# Redesigning a minibinder strand by strand: changes at positions 7 to 69

The target is a DUF3024 domain-containing protein from an Actinomycetes bacterium; the sequence shown may be one domain of it. The binder is a 76-residue minibinder. Every structure and every binding effect described here is computed, not measured.

Target sequence: MRDIGNPETDLARIRRWCTSRVPDHAADQVRVVGPVEGRRVVIAEQRPPWDGADGAPWETYPLARLTYVTSSRTWKLEVSAHGGRFRLYPELPSDTLDDVLSEIDADPTSVFRG

Starting binder sequence: QEYYESLSSSPKDKKALILDPNNPDGHSLYDKKKKKWKKLSASELLSIRPVKNGVLVQLREDGKSTYRPFKKIKKQ

Predicted complex (target, then binder):
């Protein structure tokens, strides 16, 4: 039984997931990033400013926070909330990384799209 | 209804998009290679964001959501 990930393999998987959201021809309109903060990854969307000025700084919109739970080798999923906070997303089928990422992809309650 | 065409130059990504701002059931995607229209549900068209010359949408295909830019095609 080797279905529980470890943080190094899981972090690489999250990084690939983020980059695969944005095909090359969309890269000037959106970026998806996942900076690591200890046991946490904050998945965020970056958008160019509406005026489109060349060189203007892009804005970052946090979407989800993933927290690695070392004892169970699982991931807790949180959704971005008001004021830079996050709240627990309780409706997961399981806490595996694959199920967490699939839940964000499916977004059945429309909470991870801003 | 508003009509859009994909910005991708790849033949497998040549698509057209109809969005109806007054009817969420009025969104459709055309695959030009397959010559088929497909009605888009809320589980397939996850977001629509206006951008400079069109829209950036998130489409869910084969369990995977990706961003897709479309250019607005104006009618006279």
């Amino acid at each position: 039984m080797r279905d529980i990930g470890n943080p190094e393999t899981d972090l690489a998987r999250i990084r690939r997931w983020c980059t695969s959201r944005v095909p090359d021809h969309a890269a000037d309109q959106v970026r998806v990033v996942g900076p690591v903060e200890g046991r946490r990854v904050v998945i965020a969307e970056q958008r160019p400013p509406w005026d489109g000025a060349d060189g203007a700084p892009w804005e970052t919109y946090p979407l989800a926070r993933l927290t690695y739970v070392t004892s169970s080798r699982t991931w807790k999923l949180e959704v971005s909330a008001h004021g830079g906070r996050f709240r627990l997303y309780p409706e997961l089928p399981s806490d595996t990384l694959d199920d967490v990422l699939s839940e964000i992809d499916a977004d059945p309650t429309s909470v991870f799209r801003g | 209804q508003e009509y859009y065409e994909s910005l991708s130059s790849s033949p497998k990504d040549k698509k057209a998009l109809i969005l109806d701002p007054n009817n969420p059931d009025g969104h459709s995607l055309y695959d030009k290679k397959k010559k088929k229209w497909k009605k888009l549900s809320a589980s397939e068209l996850l977001s629509i964001r206006p951008v400079k010359n069109g829209v950036l949408v998130q489409l869910r295909e084969d369990g995977k959501s990706t961003y897709r830019p479309f250019k607005k095609i104006k009618k006279q």

The site on the target mixes several chemistries. Arg21, Arg47 and Arg113 carry positive charge, while Glu45 and Asp105 carry negative charge. Val22, Pro23, Ala26, Val30, Val32 and Trp50 offer nonpolar surface, and His25 sits nearby.

The starting binder meets this site mostly with strands 5, 6 and 7. Its Arg49 forms a salt bridge with target Glu45, its Tyr67 pairs backbone to backbone with target Arg21, and its Ser65 hydrogen-bonds to target Asp105. This is the first current lead, and each design below changes the current lead of its moment.

## K64A and P69V

Both positions are in strand 7. Lys64 packs against target Ser20 and Arg21, with its positive charge close to Arg21's. Pro69 packs against target His25 and Ala26.

Hypothetically, would K64A plus P69V make this binder worse at binding the target, or better?

Better, by prediction, so both changes are carried forward. Ala64 now only grazes target Arg21 and Asp105. Val69 keeps the packing and adds a backbone hydrogen bond to His25. Tyr67 loses some packing, on Arg21 and Glu45. Removing a like charge beside Arg21 probably helps, but the two changes are not separated.

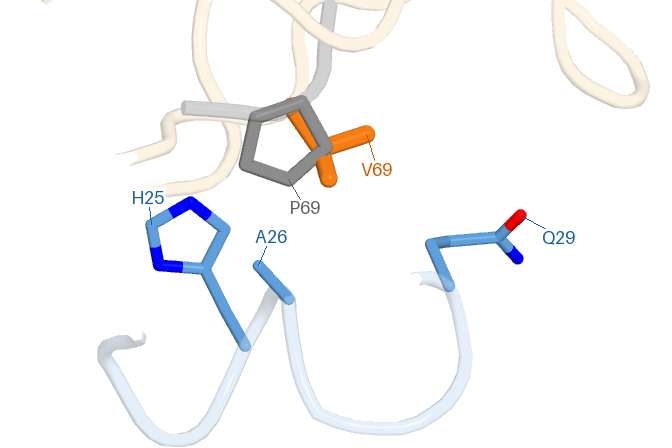
P69V in close-up, old side chain gray and new one orange, with target residues His25, Ala26 and Gln29 in blue. These views use one predicted model apiece and draw its polar contacts as dashes; some don't hold up in repeat predictions, and the text doesn't count them.

## L56V and Y67K

Leu56, in strand 6, packs against target Gln29 and Val30. Tyr67 pairs with the backbone of target Arg21, packs on Val30 and hydrogen-bonds to Glu45.

Is L56V plus Y67K something I'd regret ordering, binding-wise?

Probably; predicted binding gets much worse, and the current lead stays. The model no longer places the binder reliably, so there are no new contacts to read. Valine is smaller than leucine and may fill less space beside Val30, but the pair doesn't show which change does the harm.

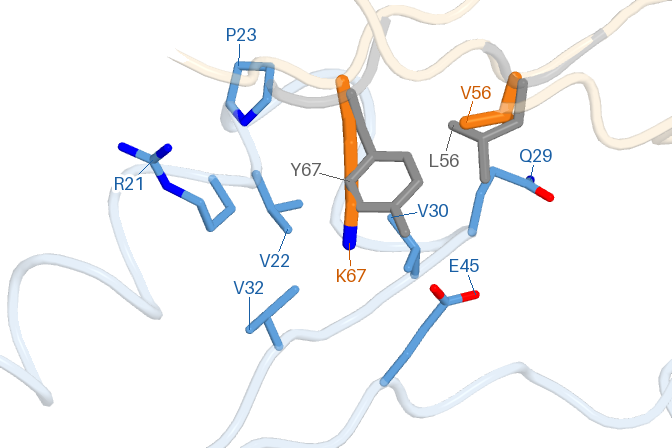
Y67K and L56V laid onto the earlier design's pose, with target residues Arg21, Val22, Pro23, Gln29, Val30, Val32 and Glu45.

## R60Y

Arg60, in strand 6, packs against target Ala106.

Is binding to the target enhanced by the R60Y variant, according to the model?

Yes, enhanced, and Tyr60 joins the current lead. It packs on both Asp105 and Ala106. The likely reason is that a broad aromatic side chain covers this patch better than arginine does, even with an acid close by. As the only change made, it earns the credit.

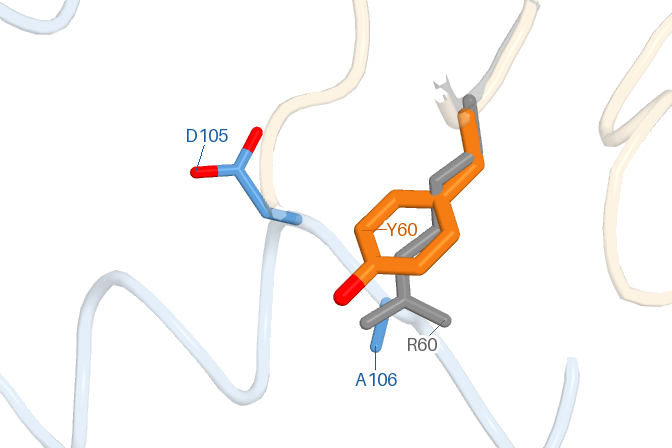
R60Y in close-up, with target residues Asp105 and Ala106.

## R49G and V69G

Arg49, in strand 5, forms a salt bridge with target Glu45 and packs on Arg47, despite the like charge there. Val69 packs on target His25, Ala26 and Gln29, and its backbone hydrogen-bonds to His25.

Hypothetically, would R49G plus V69G make this binder better at binding the target, or worse?

Much worse, the prediction says, so neither glycine is kept. No trustworthy placement comes out of the model. Glycine has no side chain to pack or carry charge, which probably costs contacts at both ends of the site; how the loss divides is unknown.

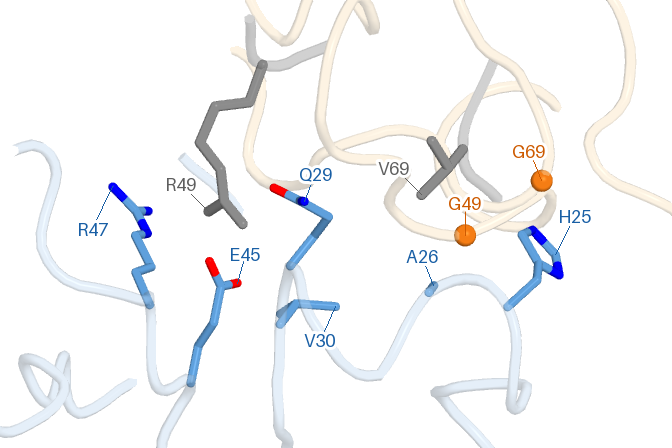
R49G and V69G laid onto the earlier design's pose, with target residues His25, Ala26, Gln29, Val30, Glu45 and Arg47.

## R49Y and Y67N

Arg49 and Tyr67 both reach target Glu45, the first through a salt bridge and the second through a hydrogen bond. Tyr67 also packs on Val30 and pairs with the backbone of Arg21.

Is R49Y plus Y67N something I'd regret ordering, binding-wise?

Probably; binding is predicted to fall sharply, and the current lead stands. The binder settles into a different pose, where Tyr49 packs on Pro23 while Asn67 packs on Ala26 and hydrogen-bonds to His25. Neither new residue contacts Glu45, and leaving that charge unanswered may be part of the cost.

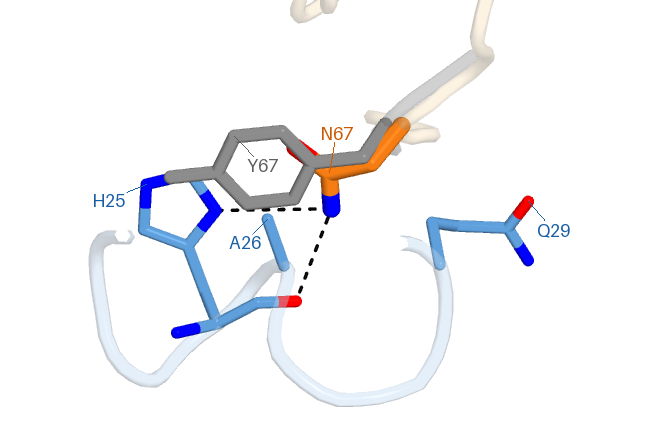
Y67N in close-up, the old binder laid onto the new pose, with target residues His25, Ala26 and Gln29.

## G63E and A64V

Gly63, in a loop, makes only slight contact with target Asp105. Ala64, next to it, lightly touches Arg21 and Asp105.

Is binding to the target enhanced by the G63E and A64V variant, in the model's view?

No, it is essentially unaltered, and the current lead keeps Gly63 and Ala64. Both new side chains touch the target as lightly as the old ones did, so there is probably little to win or lose here. Elsewhere, Tyr67 gains packing on Arg21, Val22 and Val32, while Leu56 loses its contact with Gln29.

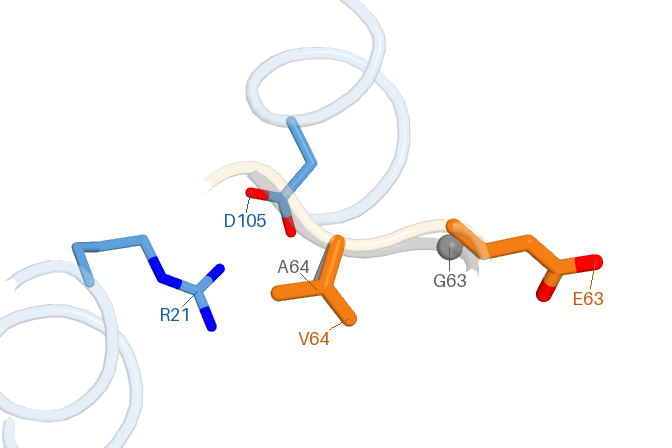
A64V and G63E in close-up, with target residues Arg21 and Asp105.

## Y67R and R68F

Tyr67 still pairs with the backbone of target Arg21, packs on Val30 and hydrogen-bonds to Glu45. Its strand neighbor Arg68 lightly touches His25.

Hypothetically, would Y67R plus R68F make this binder worse at binding the target, or better?

Better, as predicted, and both changes enter the current lead. Arg67 keeps the backbone pairing, packs on Val22, Val30 and Val32, and forms a salt bridge with Glu45. Phe68 packs on Pro23. Arginine's positive charge likely suits Glu45, although Arg49 gives up its own salt bridge there. Lys52 also gains a hydrogen bond to the backbone of Gly52. The two changes share the credit.

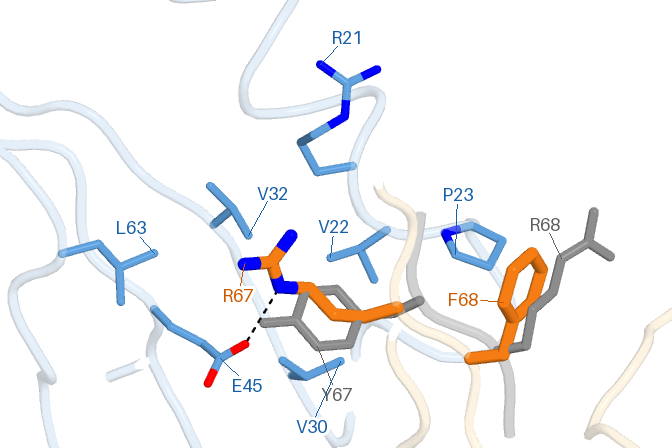
Y67R and R68F in close-up, with target residues Arg21, Val22, Pro23, Val30, Val32, Glu45 and Leu63.

## L46S and R49A

Leu46, in strand 5, packs on target Arg113 and hydrogen-bonds to it through its own backbone. Arg49 now packs on Arg47, and its side chain hydrogen-bonds to the backbone of Arg113.

Is L46S plus R49A something I'd regret ordering, binding-wise?

Probably; the model expects much worse binding, and the current lead is unchanged. It gives no dependable pose. Both replacements are smaller, and alanine cannot make arginine's side-chain hydrogen bond, so a weaker hold around Arg113 is a fair guess.

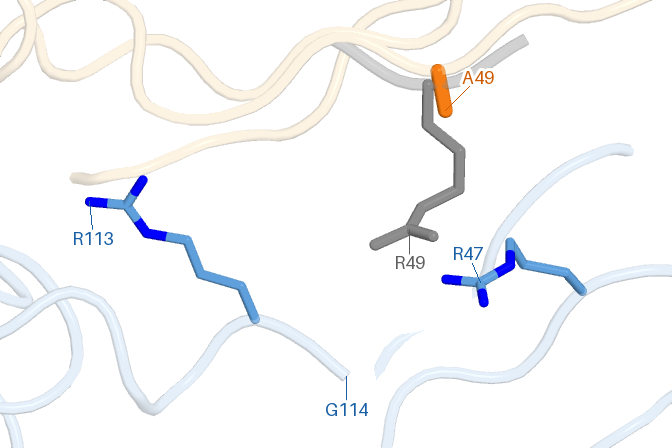
R49A laid onto the earlier design's pose, with target residues Arg47, Arg113 and Gly114.

## S8Y and R67D

Ser8, in a loop, has slight contact with target His25. Arg67 holds the salt bridge with Glu45 and packs on the three valines.

Is binding to the target enhanced by the S8Y and R67D variant, as modelled?

No, it is strongly diminished, so Ser8 and Arg67 remain. The binder's placement becomes uncertain. Aspartate puts a negative charge where a positive one faced Glu45, and repulsion is the likely trouble, though S8Y may contribute.

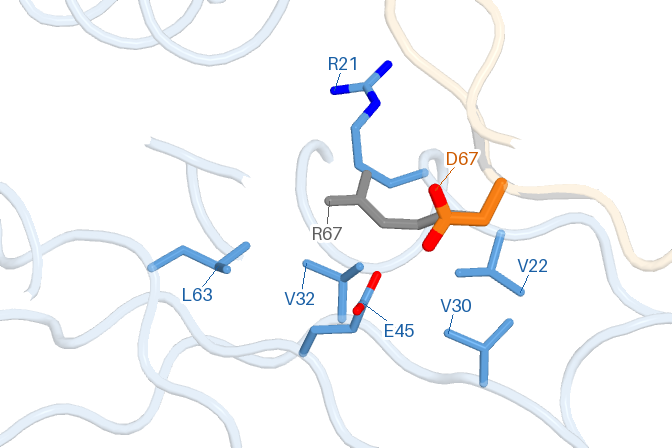
R67D laid onto the earlier design's pose, with target residues Arg21, Val22, Val30, Val32, Glu45 and Leu63.

## L46S and Y60R

Leu46 packs on target Arg113 and hydrogen-bonds to it through its backbone. Tyr60 packs on Asp105 and Ala106.

Hypothetically, would L46S plus Y60R make this binder better at binding the target, or worse?

Much worse, by prediction, and the current lead holds. The pose shifts. Ser46 keeps the backbone hydrogen bond but loses the packing, and Arg60 only brushes Asp105 and Ala106. Leu7 also stops packing on His25. Lost nonpolar surface probably matters, with the blame shared between the two positions.

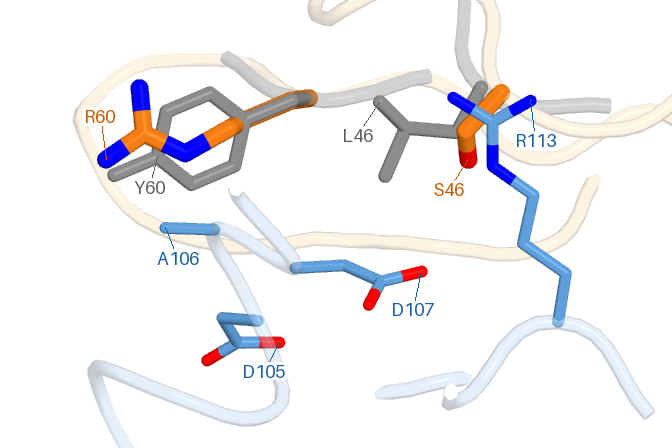
L46S and Y60R in close-up, with target residues Asp105, Ala106, Asp107 and Arg113.

## L7Q and P50Y

Leu7, in a loop, packs on target His25 and hydrogen-bonds to it through its backbone. Pro50, in strand 5, packs on Trp50.

Is L7Q plus P50Y something I'd regret ordering, binding-wise?

Probably; predicted binding drops heavily, and neither change is adopted. With no reliable pose, the cause stays open. One possibility is that polar glutamine suits the packing at His25 less well than leucine.

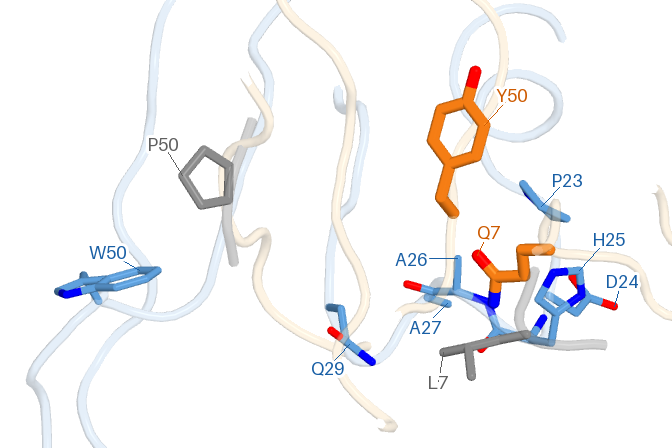
L7Q and P50Y laid onto the earlier design's pose, with target residues Pro23, Asp24, His25, Ala26, Ala27, Gln29 and Trp50.

## K52G and F68I

Lys52, in a loop, packs on target Trp50, and its side chain hydrogen-bonds to the backbone of Gly52. Phe68 packs on Pro23.

Is binding to the target enhanced by the K52G and F68I variant, on the model's estimate?

No, it is greatly diminished, and the current lead keeps Lys52 and Phe68. The model cannot settle on a pose. Glycine has no side chain to replace lysine's contacts, which may explain part of the loss; isoleucine's share is unknown.

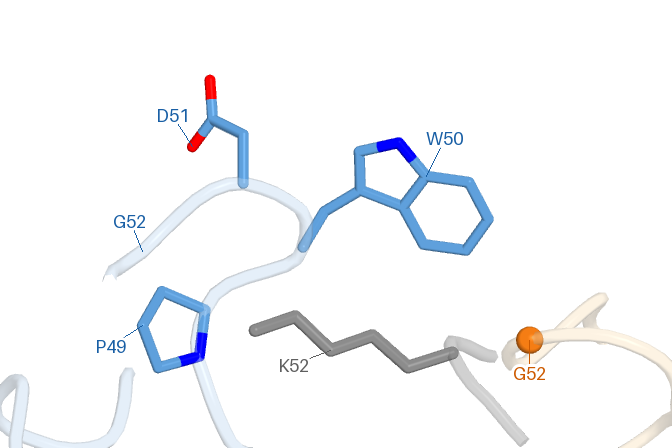
K52G laid onto the earlier design's pose, with target residues Pro49, Trp50, Asp51 and Gly52.

## S47D and R67Q

Ser47, in strand 5, has no steady contact with the target. Arg67 has its salt bridge with Glu45, its valine packing and its backbone pairing with Arg21.

Hypothetically, would S47D plus R67Q make this binder worse at binding the target, or better?

Much worse, according to the prediction, so the current lead is retained. Its placement is no longer dependable. Glutamine is neutral and cannot form a salt bridge with Glu45, a likely cost, but S47D is not ruled out as a cause.

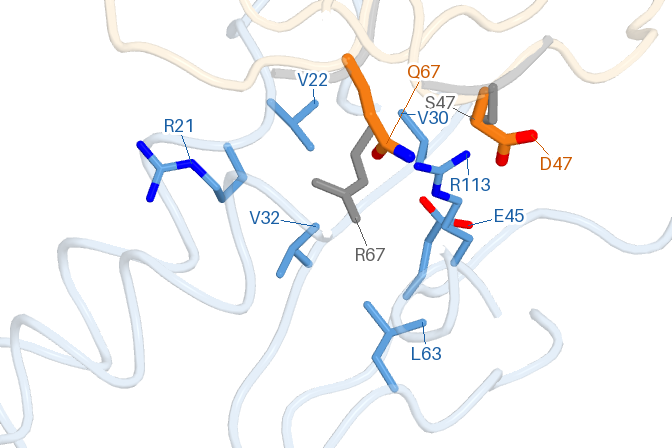
R67Q and S47D laid onto the earlier design's pose, with target residues Arg21, Val22, Val30, Val32, Glu45, Leu63 and Arg113.

## S8Q and V51T

Both positions are in loops. Ser8 lightly touches target His25, and Val51 lightly touches Gln29 and Trp50.

Is S8Q plus V51T something I'd regret ordering, binding-wise?

Probably; binding is predicted to be far worse, and both original residues stay. No firm pose emerges. Contacts this slight don't explain so large a drop, and the pair doesn't reveal its source.

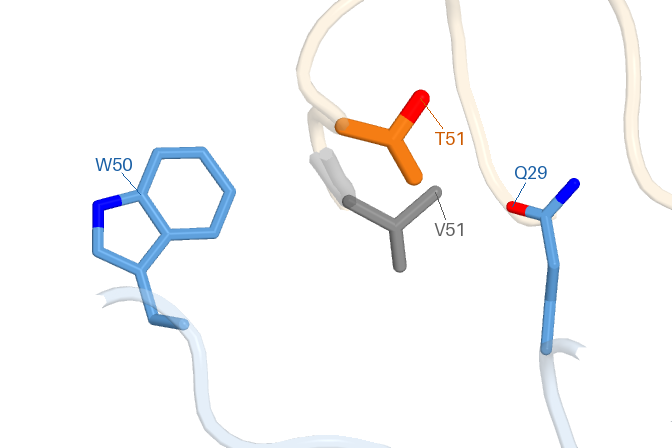
V51T laid onto the earlier design's pose, with target residues Gln29 and Trp50.

## V51I

Val51 is tested alone here, with the same slight contacts to target Gln29 and Trp50.

Is binding to the target enhanced by the V51I variant, as far as the model can tell?

No, it is severely diminished, and Val51 stays in the current lead. The pose is again unreliable. Isoleucine is nonpolar like valine and only a little larger, so perhaps the space is tight, but the contacts do not show it.

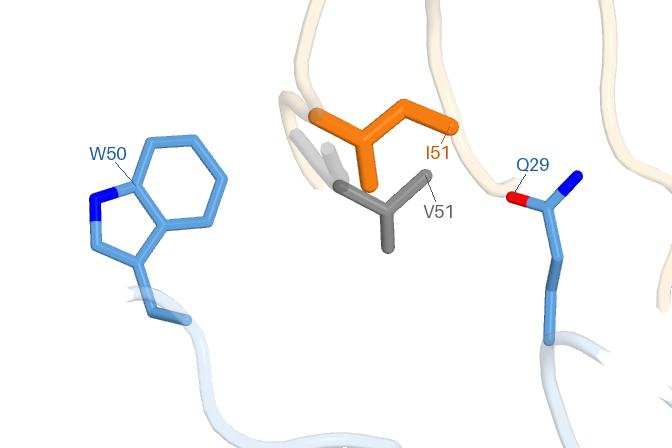
V51I laid onto the earlier design's pose, with target residues Gln29 and Trp50.

## L7V

Leu7 packs on target His25, and its backbone hydrogen-bonds to the same residue.

Hypothetically, would L7V make this binder better at binding the target, or worse?

Neither, in the prediction, so the current lead keeps Leu7. Val7 reproduces both contacts, and Arg49 regains its salt bridge with Glu45 without a visible benefit overall. A slightly smaller nonpolar side chain is probably enough here.

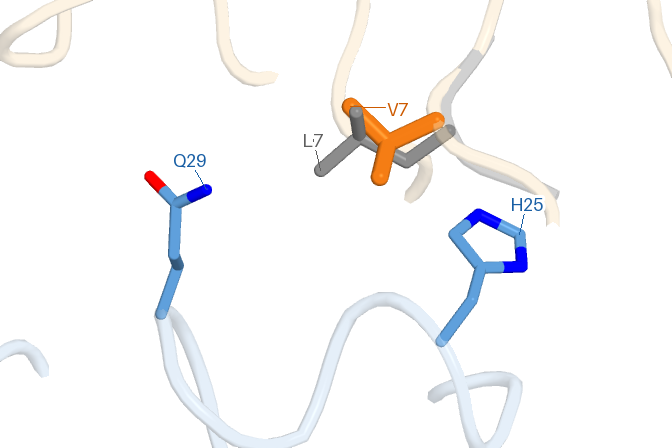
L7V in close-up, with target residues His25 and Gln29.

## The overall best design

The best design carries K64A, P69V, R60Y, Y67R and R68F, and is predicted to bind far better than the starting binder.

Final binder sequence: QEYYESLSSSPKDKKALILDPNNPDGHSLYDKKKKKWKKLSASELLSIRPVKNGVLVQLYEDGASTRFVFKKIKKQ

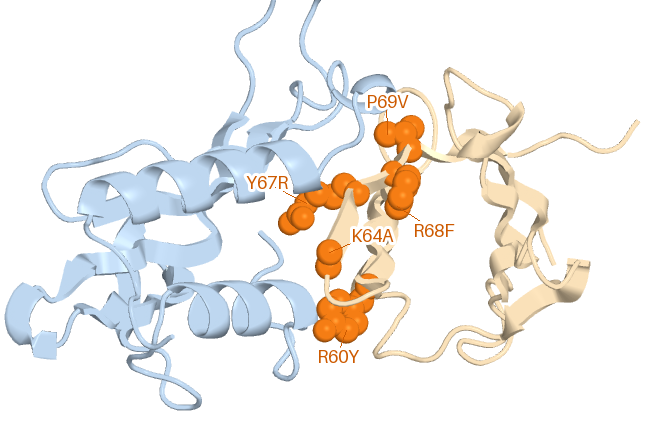
The whole final complex, target pale blue and binder pale orange, with the side chains that differ from the start as orange spheres.

## What this target wants from a binder

The predictions favor arginine at position 67, where it can answer target Glu45 and pack on Val22, Val30 and Val32. Lysine, asparagine, aspartate and glutamine all appear in much weaker designs, each alongside another change. Positive charge alone may therefore not be enough.

At position 60 they favor tyrosine against Asp105 and Ala106, the clearest single gain. Nonpolar side chains suit position 69, near Ala26 and Gln29, and position 68, on Pro23. Position 7 accepts leucine or valine beside His25.

Leu46 and Arg49 look worth keeping around Arg113, and Lys52 beside Trp50 and Gly52, though they were only changed in pairs. Position 64 does well with a small, uncharged residue near Arg21. Ser65 contributes backbone hydrogen bonds to Arg21 and Asp105 and was never varied.

What to avoid, on these predictions, is a negative charge facing Glu45, glycine where a side chain does the work, and any casual change at Val51. That residue hardly meets the target, yet even V51I alone is costly: light contact doesn't guarantee freedom to change.